The binder covers one flank of the RWD domain of Itt1, an E3 ubiquitin-protein ligase from Schizosaccharomyces pombe: an exposed strand edge, the hydrophobic side chains beside it, and the neighboring loops. It is a 93-residue minibinder that pairs a short strand with that edge and lays two helices alongside.

Target: DELIALQSIYPEIHLDGNNYGRLNIPVNTESDYFLSFKSPDESTLTDTIVVRHFPDLVMEFFLPEAYPFNSPPTFFLKSSWLPLKQKRVLTSSLIKLWNEIHDCVLFDAIEHVRSIATIA

Starting binder: SRRLVITNAEALKMLIGYVEEYKNNPSVPASVPTDIRGILEVLAKRVTSDEDKRILAALFALNDRGVRKGFSDEILDAMYDLLEELLAKLRAQ

Co-folded model of the target and the binder:
Amino acid sequence: DELIALQSIYPEIHLDGNNYGRLNIPVNTESDYFLSFKSPDESTLTDTIVVRHFPDLVMEFFLPEAYPFNSPPTFFLKSSWLPLKQKRVLTSSLIKLWNEIHDCVLFDAIEHVRSIATIA
Amino acid sequence: SRRLVITNAEALKMLIGYVEEYKNNPSVPASVPTDIRGILEVLAKRVTSDEDKRILAALFALNDRGVRKGFSDEILDAMYDLLEELLAKLRAQ
Repeated sequence: DELIALQSIYPEIHLDGNNYGRLNIPVNTESDYFLSFKSPDESTLTDTIVVRHFPDLVMEFFLPEAYPFNSPPTFFLKSSWLPLKQKRVLTSSLIKLWNEIHDCVLFDAIEHVRSIATIA
Repeated sequence: SRRLVITNAEALKMLIGYVEEYKNNPSVPASVPTDIRGILEVLAKRVTSDEDKRILAALFALNDRGVRKGFSDEILDAMYDLLEELLAKLRAQ
């Protein structure tokens, strides 16, 4: 059903049983990233290097037994580039999306996260 | 043209991110081992303990081996464990 459809849409998705999934969400940009490193005491910037690929945002979800009609998924977002405050705001918006639908929400949730990663 | 200011902890988390990407995605960009090496080179300038220097030397060797022979699960697991060890040490400070 929903998970089968997700596998067709996102072939790279990793599913475990009927209640867990993990998806890499690329920060696709054609531009290089310039990384400037803070000194260990954070007083100065020291080294600047160029990287061509920024590590993907990792999105995990866990589906409780009452999902989709009576409980939202539990979402986890992993990223070194997304500040904790913004991860919390984004996670809250995904739960809000389920609250508006009270139904299968994973495609909409994934696409919401993808839109933010692409803009950033 | 993207510019990011990062700490050593964030750099280690980026490296862990690359390792996880290899584990989860069959199509990792060819530039990733070069990106890994660049970050490791900066970290190598900054570590002071002999133990941390040995961990970084092992990470360089594992990355080089991954380039020559492919990033097997064995290589990726070893890199992950070493990176988590460095991150844990940094957080204990």

Every structure and every shift in binding described here is a computed prediction, with no measurement to confirm it. Each step modifies the current lead, meaning the best design up to that point. Target residues are labeled as such, and all others belong to the binder.

## Step 1: Pro29

Glycine goes in place of Pro29, a loop residue resting on target His53. By the model, this variant is less likely to bind, and it is dropped. Gly29 has no steady contact, although Val28 now reaches the histidine. Losing the side chain and loosening the loop may both contribute.

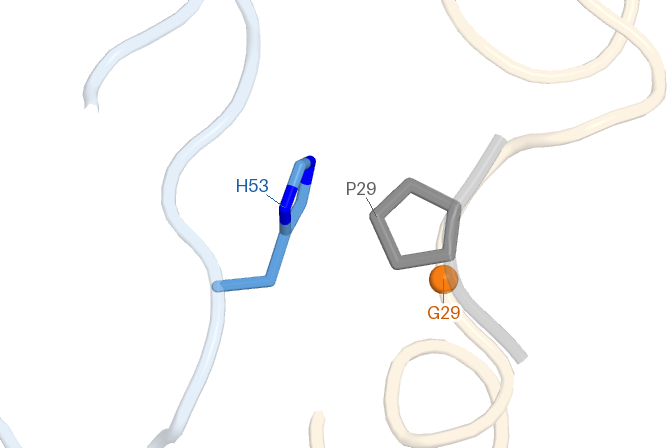
Glycine in place of Pro29 near target His53, with the old side chain gray, the new residue orange and the target blue. Here and below, any dashes link polar atoms that lie close in one sampled model; the text follows the consensus of the predictions, so the two can differ.

## Step 2: Glu10

Next is glutamine in place of Glu10, which sits on the first helix with no lasting target contact. Predicted binding is about the same, so the start remains the lead. Gln10 only grazes target Ser80, suggesting that the charge here matters little.

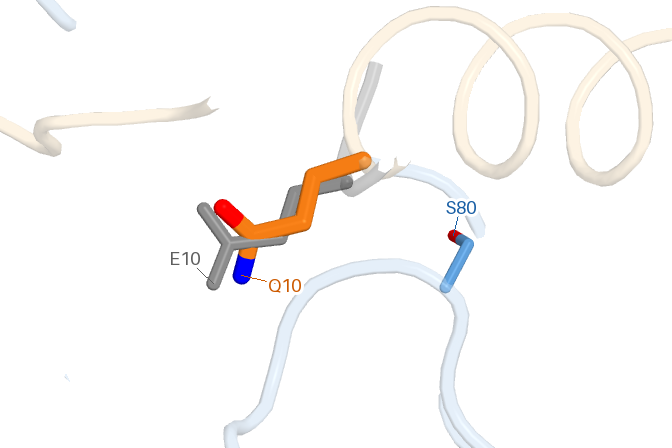
Glutamine in place of Glu10, beside target Ser80.

## Step 3: Val5

The strand gets isoleucine in place of Val5, which touches target Lys38 and Leu45. The model finds binding about equally likely, and valine stays. Ile5 contacts only the lysine, so the extra carbon apparently adds nothing useful.

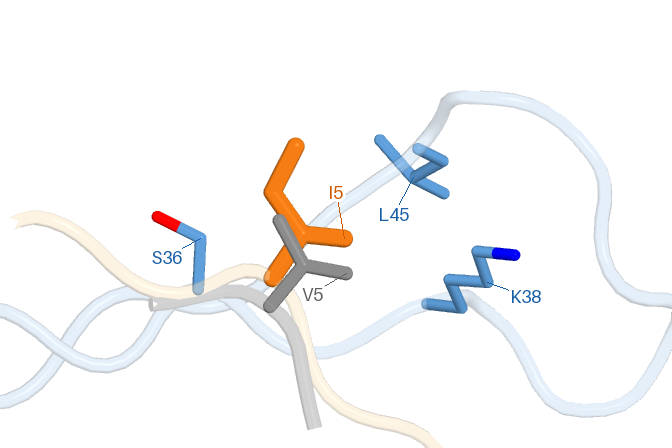
Isoleucine in place of Val5, with target Ser36, Lys38 and Leu45.

## Step 4: Ile6 and Asn25

This step puts valine in place of Ile6, a strand residue against target Leu35 and Phe37, and lysine in place of Asn25, a loop residue brushing target Asn24 and Asp56. The pair is slightly more likely to bind, by the model, and becomes the current lead. Val6 preserves the packing and backbone hydrogen bonds, while Lys25 forms a salt bridge with target Asp56. That charge pairing is a plausible cause, though neither substitution is tested alone.

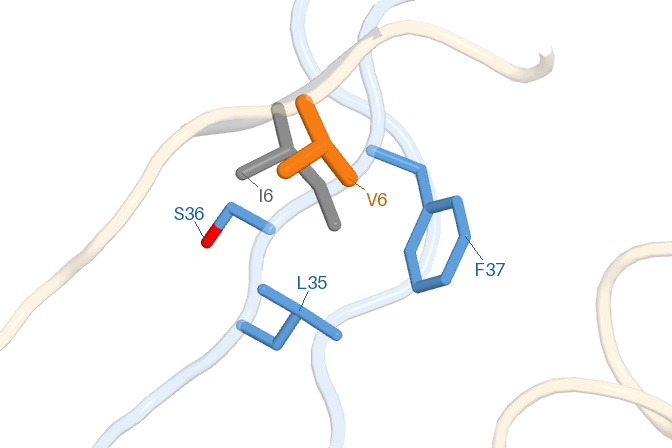
Valine in place of Ile6, with target Leu35, Ser36 and Phe37.

## Step 5: Glu21

Aspartate goes in place of Glu21, a first-helix residue that hydrogen-bonds to target His53 and lies near the like charge of target Asp56. Modelled binding becomes slightly more likely, and the substitution is kept. Asp21 gives up the histidine but still touches target Pro55 and bonds to the backbone of target Asp56. Tyr18 also gains target Phe54. Since the two acids remain close, a better fit seems likelier than relief of repulsion.

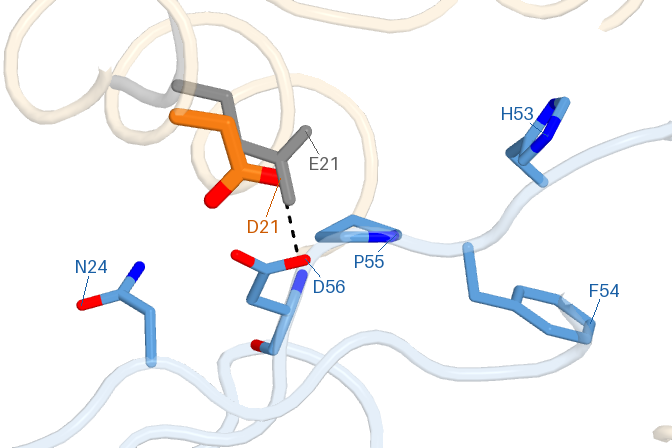
Aspartate in place of Glu21, with target His53, Pro55 and Asp56.

## Step 6: Val5 and Met14

Here we have glutamate in place of Val5, beside target Lys38 and Leu45, and phenylalanine in place of Met14, which reaches from the first helix to target Leu35, Phe54, Pro55 and Trp81. The model rates this design more likely to bind, and both carry forward. Each new side chain keeps the same partners. A rigid ring may fill the hydrophobic patch better, and glutamate may complement the nearby lysine, but the credit cannot be divided.

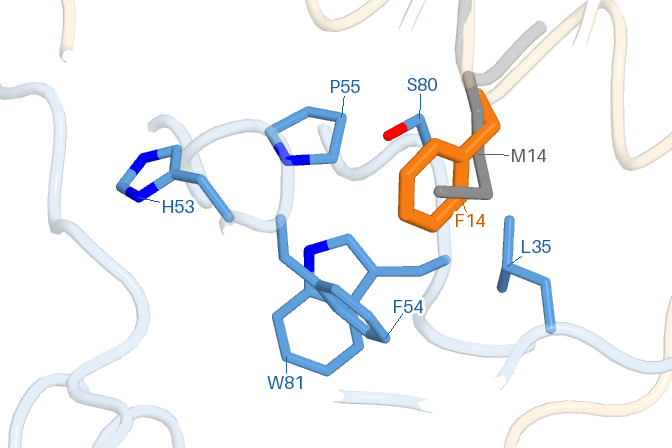
Phenylalanine in place of Met14, among target Leu35, Phe54, Pro55 and Trp81.

## Step 7: Arg2 and Glu5

Valine in place of Arg2 comes with tyrosine in place of Glu5. The arginine touches target Tyr33, Ile119 and Ala120, and the glutamate target Lys38 and Leu45. Binding is less likely in the model, so neither is kept. Val2 loses the arginine's side-chain hydrogen bonds, while Tyr5 adds contact with target Ser36. The lost bonds or the lost negative charge could be responsible.

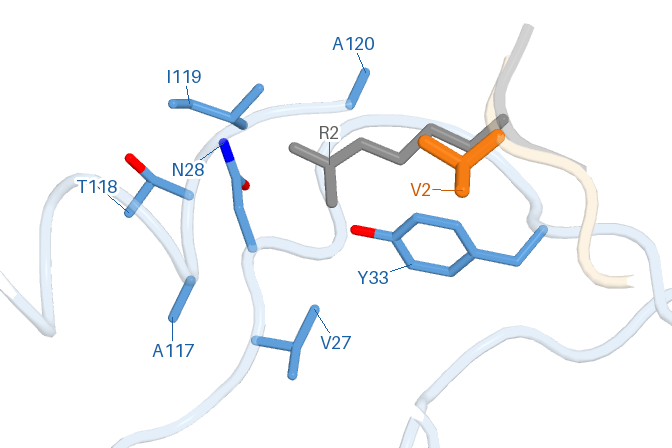
Valine in place of Arg2, with target Tyr33, Ile119 and Ala120.

## Step 8: Lys23

Arginine goes in place of Lys23, a first-helix residue without a steady target partner. The prediction hardly moves, and the lead stands. Arg23 finds no partner either, as one might expect of a conservative swap off the interface.

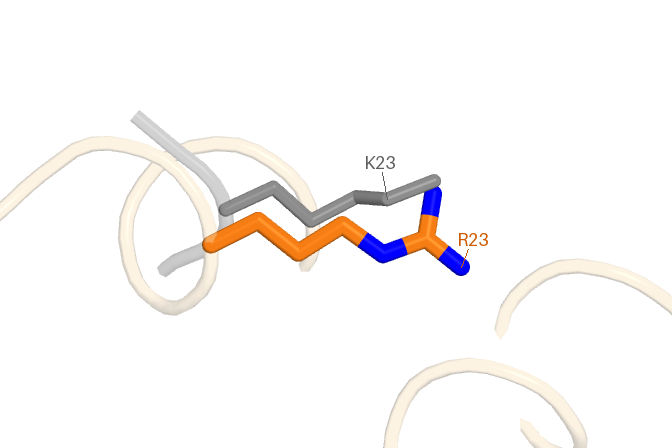
Arginine in place of Lys23, with no target residue near enough to draw.

## Step 9: Glu10 and Gly38

This variant has serine in place of Glu10, now grazing target Lys38 and Ser80, and tryptophan in place of Gly38, on the second helix just within reach of target Ile49. By the model it is about as likely to bind, and it is set aside. Ser10 makes no steady contact. Trp38 settles on target Ile49 as Ile39 leaves it, perhaps simply trading one contact for another.

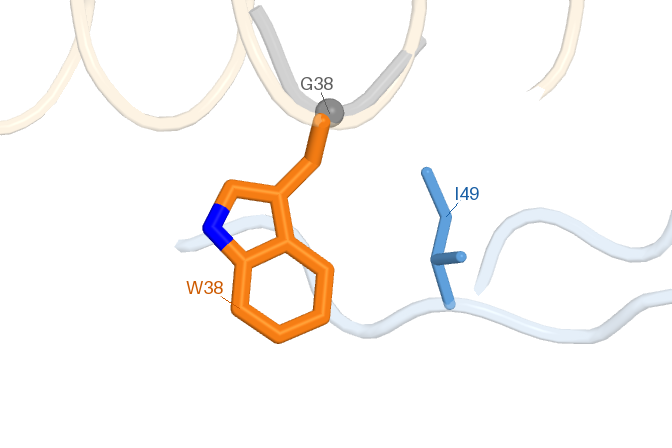
Tryptophan in place of Gly38, beside target Ile49.

## Step 10: Glu5, Val6 and Asp21

Three starting residues return: valine in place of Glu5, isoleucine in place of Val6 and glutamate in place of Asp21. The outgoing strand pair touches target Phe37, Lys38 and Leu45, and the aspartate target Pro55 and Asp56. The model makes this combination less likely to bind, so the lead holds. Ile6 regains target Leu35 and Glu21 target His53, but Val5 loses target Leu45, Phe14 loses target Trp81, and Tyr18 loses target Phe54. Poorer aromatic packing may outweigh the recovered contacts.

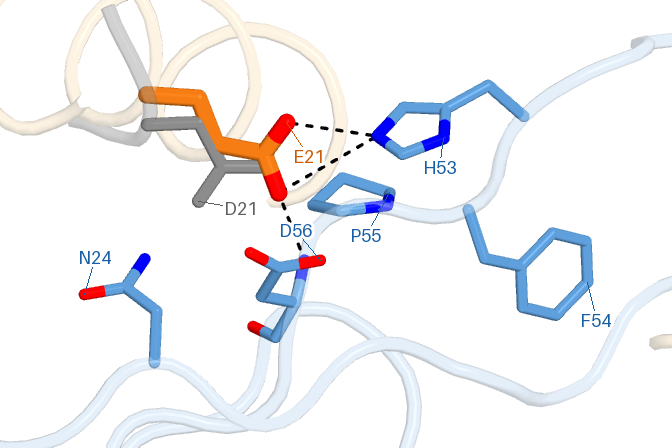
Glutamate in place of Asp21, with target His53, Pro55 and Asp56.

## Step 11: Asp35

The second helix takes tyrosine in place of Asp35, which lies on target Val51 and hydrogen-bonds to the backbone of target Arg52 and His53. Predicted binding is essentially level, and aspartate stays. Tyr35 keeps the first of those bonds and exchanges the second for packing against the histidine, which may compensate.

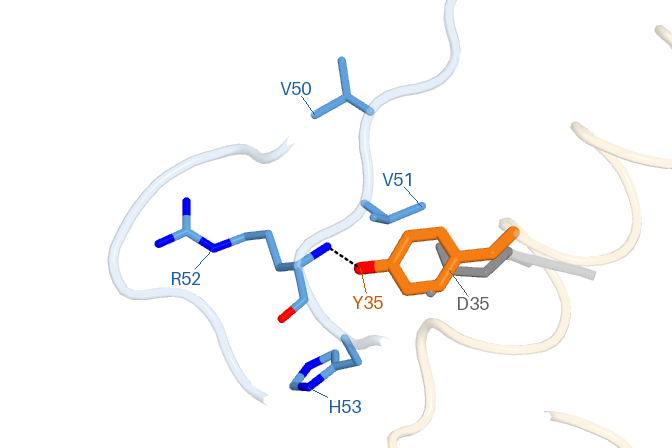
Tyrosine in place of Asp35, with target Val51, Arg52 and His53.

## Step 12: Lys13, Pro29 and Val32

The substitutions are glutamine in place of Lys13, leucine in place of Pro29 and glutamine in place of Val32. The lysine skims target Ser80, and the other two rest on target His53. Slightly less likely to bind by the model, the trio is discarded. All three new residues keep the same partners, so their contacts do not explain the dip.

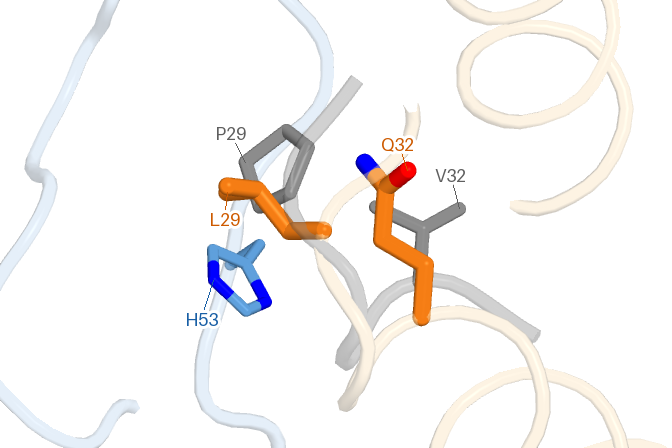
Leucine in place of Pro29 and glutamine in place of Val32, around target His53.

## Step 13: Phe14, Gly17 and Asp35

Leucine goes in place of Phe14 on the hydrophobic patch, tryptophan in place of Gly17 close to target Pro55 and Ser80, and phenylalanine in place of Asp35 along target Val51 to His53. The model judges the result far less likely to bind, and it is dropped. Leu14 loses target Leu35 and Trp81, Trp17 spreads over target Pro55 and Lys78 to Ser80, and Phe35 cannot make the aspartate's hydrogen bonds. An underfilled patch, crowding and lost polar bonds are all candidate causes.

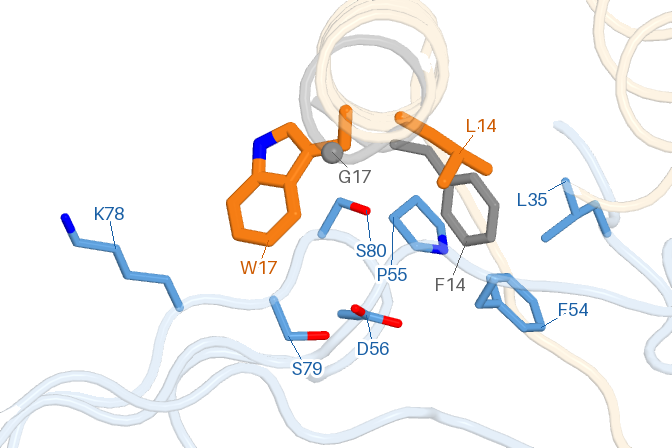
Leucine in place of Phe14 and tryptophan in place of Gly17, with target Leu35, Phe54, Pro55 and Lys78 to Ser80.

## Step 14: Ser1

Phenylalanine is tried in place of Ser1, which leans on target Phe34. Modelled binding is much the same, leaving the lead unchanged. Phe1 holds no steady contact, possibly because the chain end is too mobile to seat a ring.

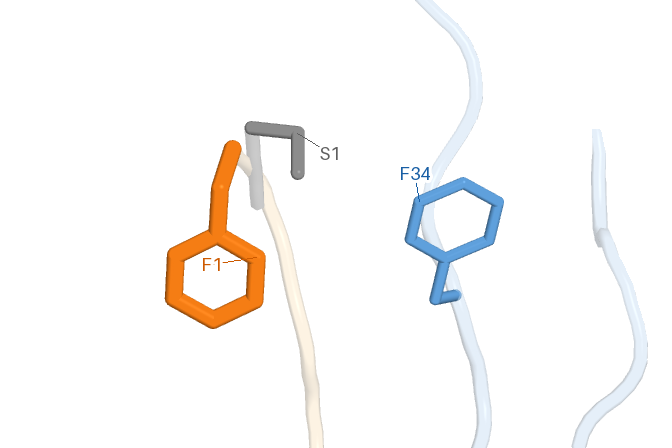
Phenylalanine in place of Ser1, near target Phe34.

## Step 15: Thr7 and Pro29

Two loops change, with arginine in place of Thr7, next to target Glu42, and histidine in place of Pro29, on target His53. The model sees no real difference, and neither is kept. His29 maintains the proline's contact. Arg7 forms a salt bridge with target Glu42 but also approaches target Lys38, so attraction and repulsion may cancel.

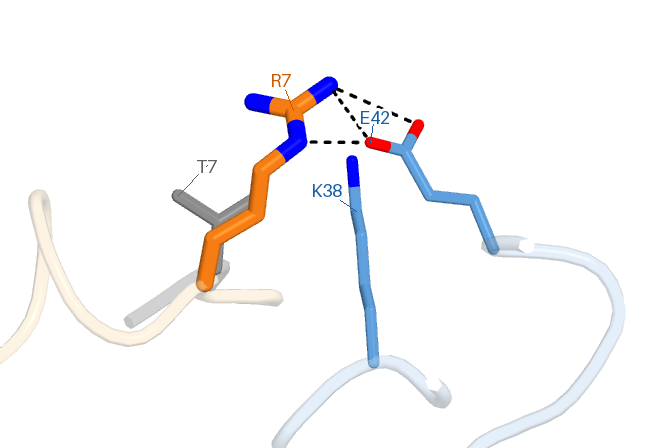
Arginine in place of Thr7, with target Lys38 and Glu42.

## Step 16: Pro26

Glycine goes in place of Pro26, a loop residue with no regular target contact. Binding is predicted to be about as likely, and proline stays. Gly26 also sits clear of the target, hinting that the cost in step 1 is specific to that position rather than general to the loop.

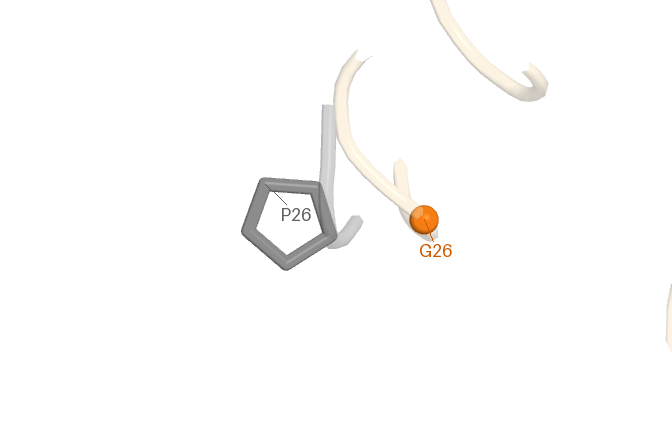
Glycine in place of Pro26, with no target residue close enough to show.

## Step 17: Val6 and Lys25

Aspartate in place of Val6, which sits on target Phe37, accompanies histidine in place of Lys25, the salt-bridge partner of target Asp56. This design is far less likely to bind, by the model, and is rejected. Asp6 keeps its backbone bonds but puts a charge against the aromatic ring, and Leu4 loses its backbone pairing with target Phe34 and Ser36. His25 forfeits the salt bridge. Burying a carboxylate is probably costly, although both substitutions may contribute.

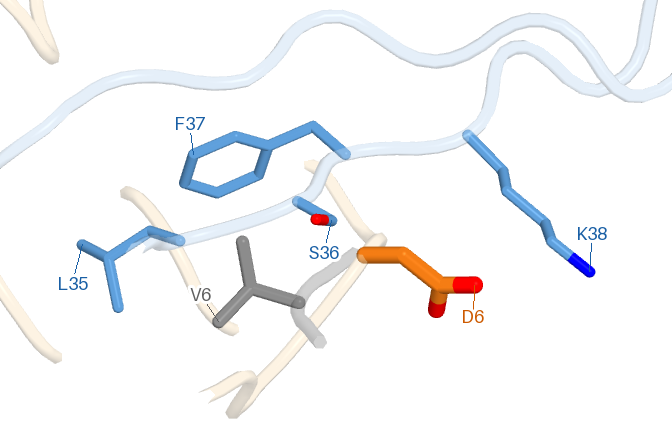
Aspartate in place of Val6, with target Leu35 to Lys38.

## Step 18: Leu12, Gly38 and Asp50

Three helices change, with alanine in place of Leu12, aspartate in place of Gly38 and proline in place of Asp50. Only the glycine reaches the target, lightly, at its Ile49. The model finds this variant more likely to bind, and it becomes the current lead. Asp38 just brushes target Ile49 and Val50, and the other two have no steady contacts, so direct interactions hardly explain the gain. Val42 now meets target Ile49 and Leu43 target Phe37, which could reflect better seating of the second helix.

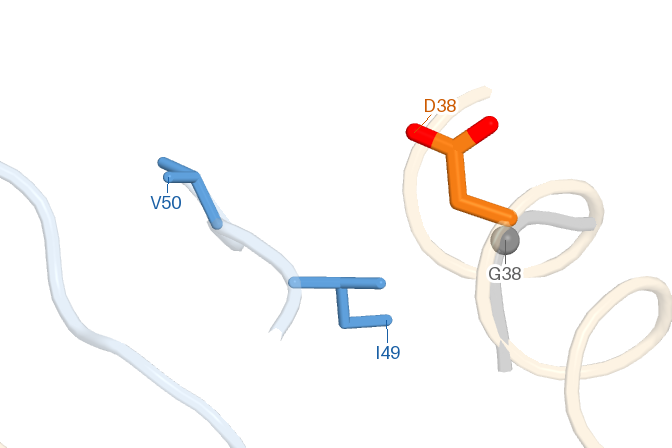
Aspartate in place of Gly38, near target Ile49 and Val50.

## Step 19: Arg2 and Pro29

Tyrosine goes in place of Arg2, now held only by a backbone bond to target Phe34, and serine in place of Pro29, against target His53. Predicted binding is little changed, and the lead stays. Tyr2 adds a backbone bond to target Asp32 and contacts with target Tyr33, Phe54 and Ala120, while Ser29 still touches the histidine. Why the added contacts bring no gain is unclear.

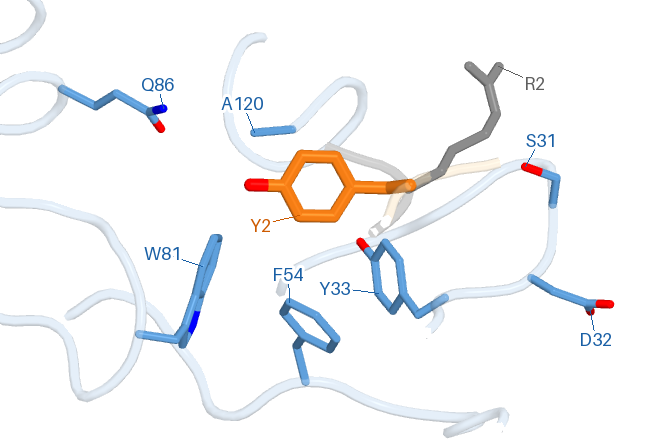
Tyrosine in place of Arg2, with target Asp32, Tyr33, Phe54 and Ala120.

## What the target wants

The best design overall comes from step 18 and is far more likely to bind than the start, by the model. It carries Glu5, Val6, Ala12, Phe14, Asp21, Lys25, Asp38 and Pro50, and its interface is predicted with confidence.

Final binder: SRRLEVTNAEAAKFLIGYVEDYKNKPSVPASVPTDIRDILEVLAKRVTSPEDKRILAALFALNDRGVRKGFSDEILDAMYDLLEELLAKLRAQ

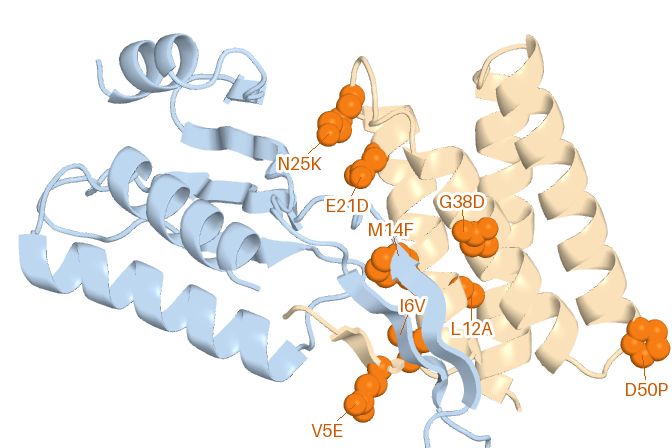
The final complex, with the target pale blue, the binder pale orange and side chains that differ from the start as orange spheres.

The predictions favor a strand whose positions 2, 4 and 6 pair with the backbone of target Phe34, Ser36 and Lys38, with nonpolar side chains at 4 and 6. Beside it, they favor designs with phenylalanine at 14 over target Leu35, Phe54, Pro55 and Trp81. Tyr18 extends that packing, and aliphatic residues at 39, 42 and 43 cover target Leu35, Phe37 and Ile49.

Around the rim, the favored designs have glutamate at 5, a short acid at 21, lysine at 25 facing target Asp56, and basic residues at 45 and 46 facing target Asp47. Position 35 accepts aspartate or tyrosine, both able to hydrogen-bond to the target backbone.

The predictions argue against glycine at 29. Less certainly, because these come only in combinations, they also argue against an acid at 6, losing the lysine at 25, and shrinking 14 while enlarging 17 and removing the hydrogen bonds at 35.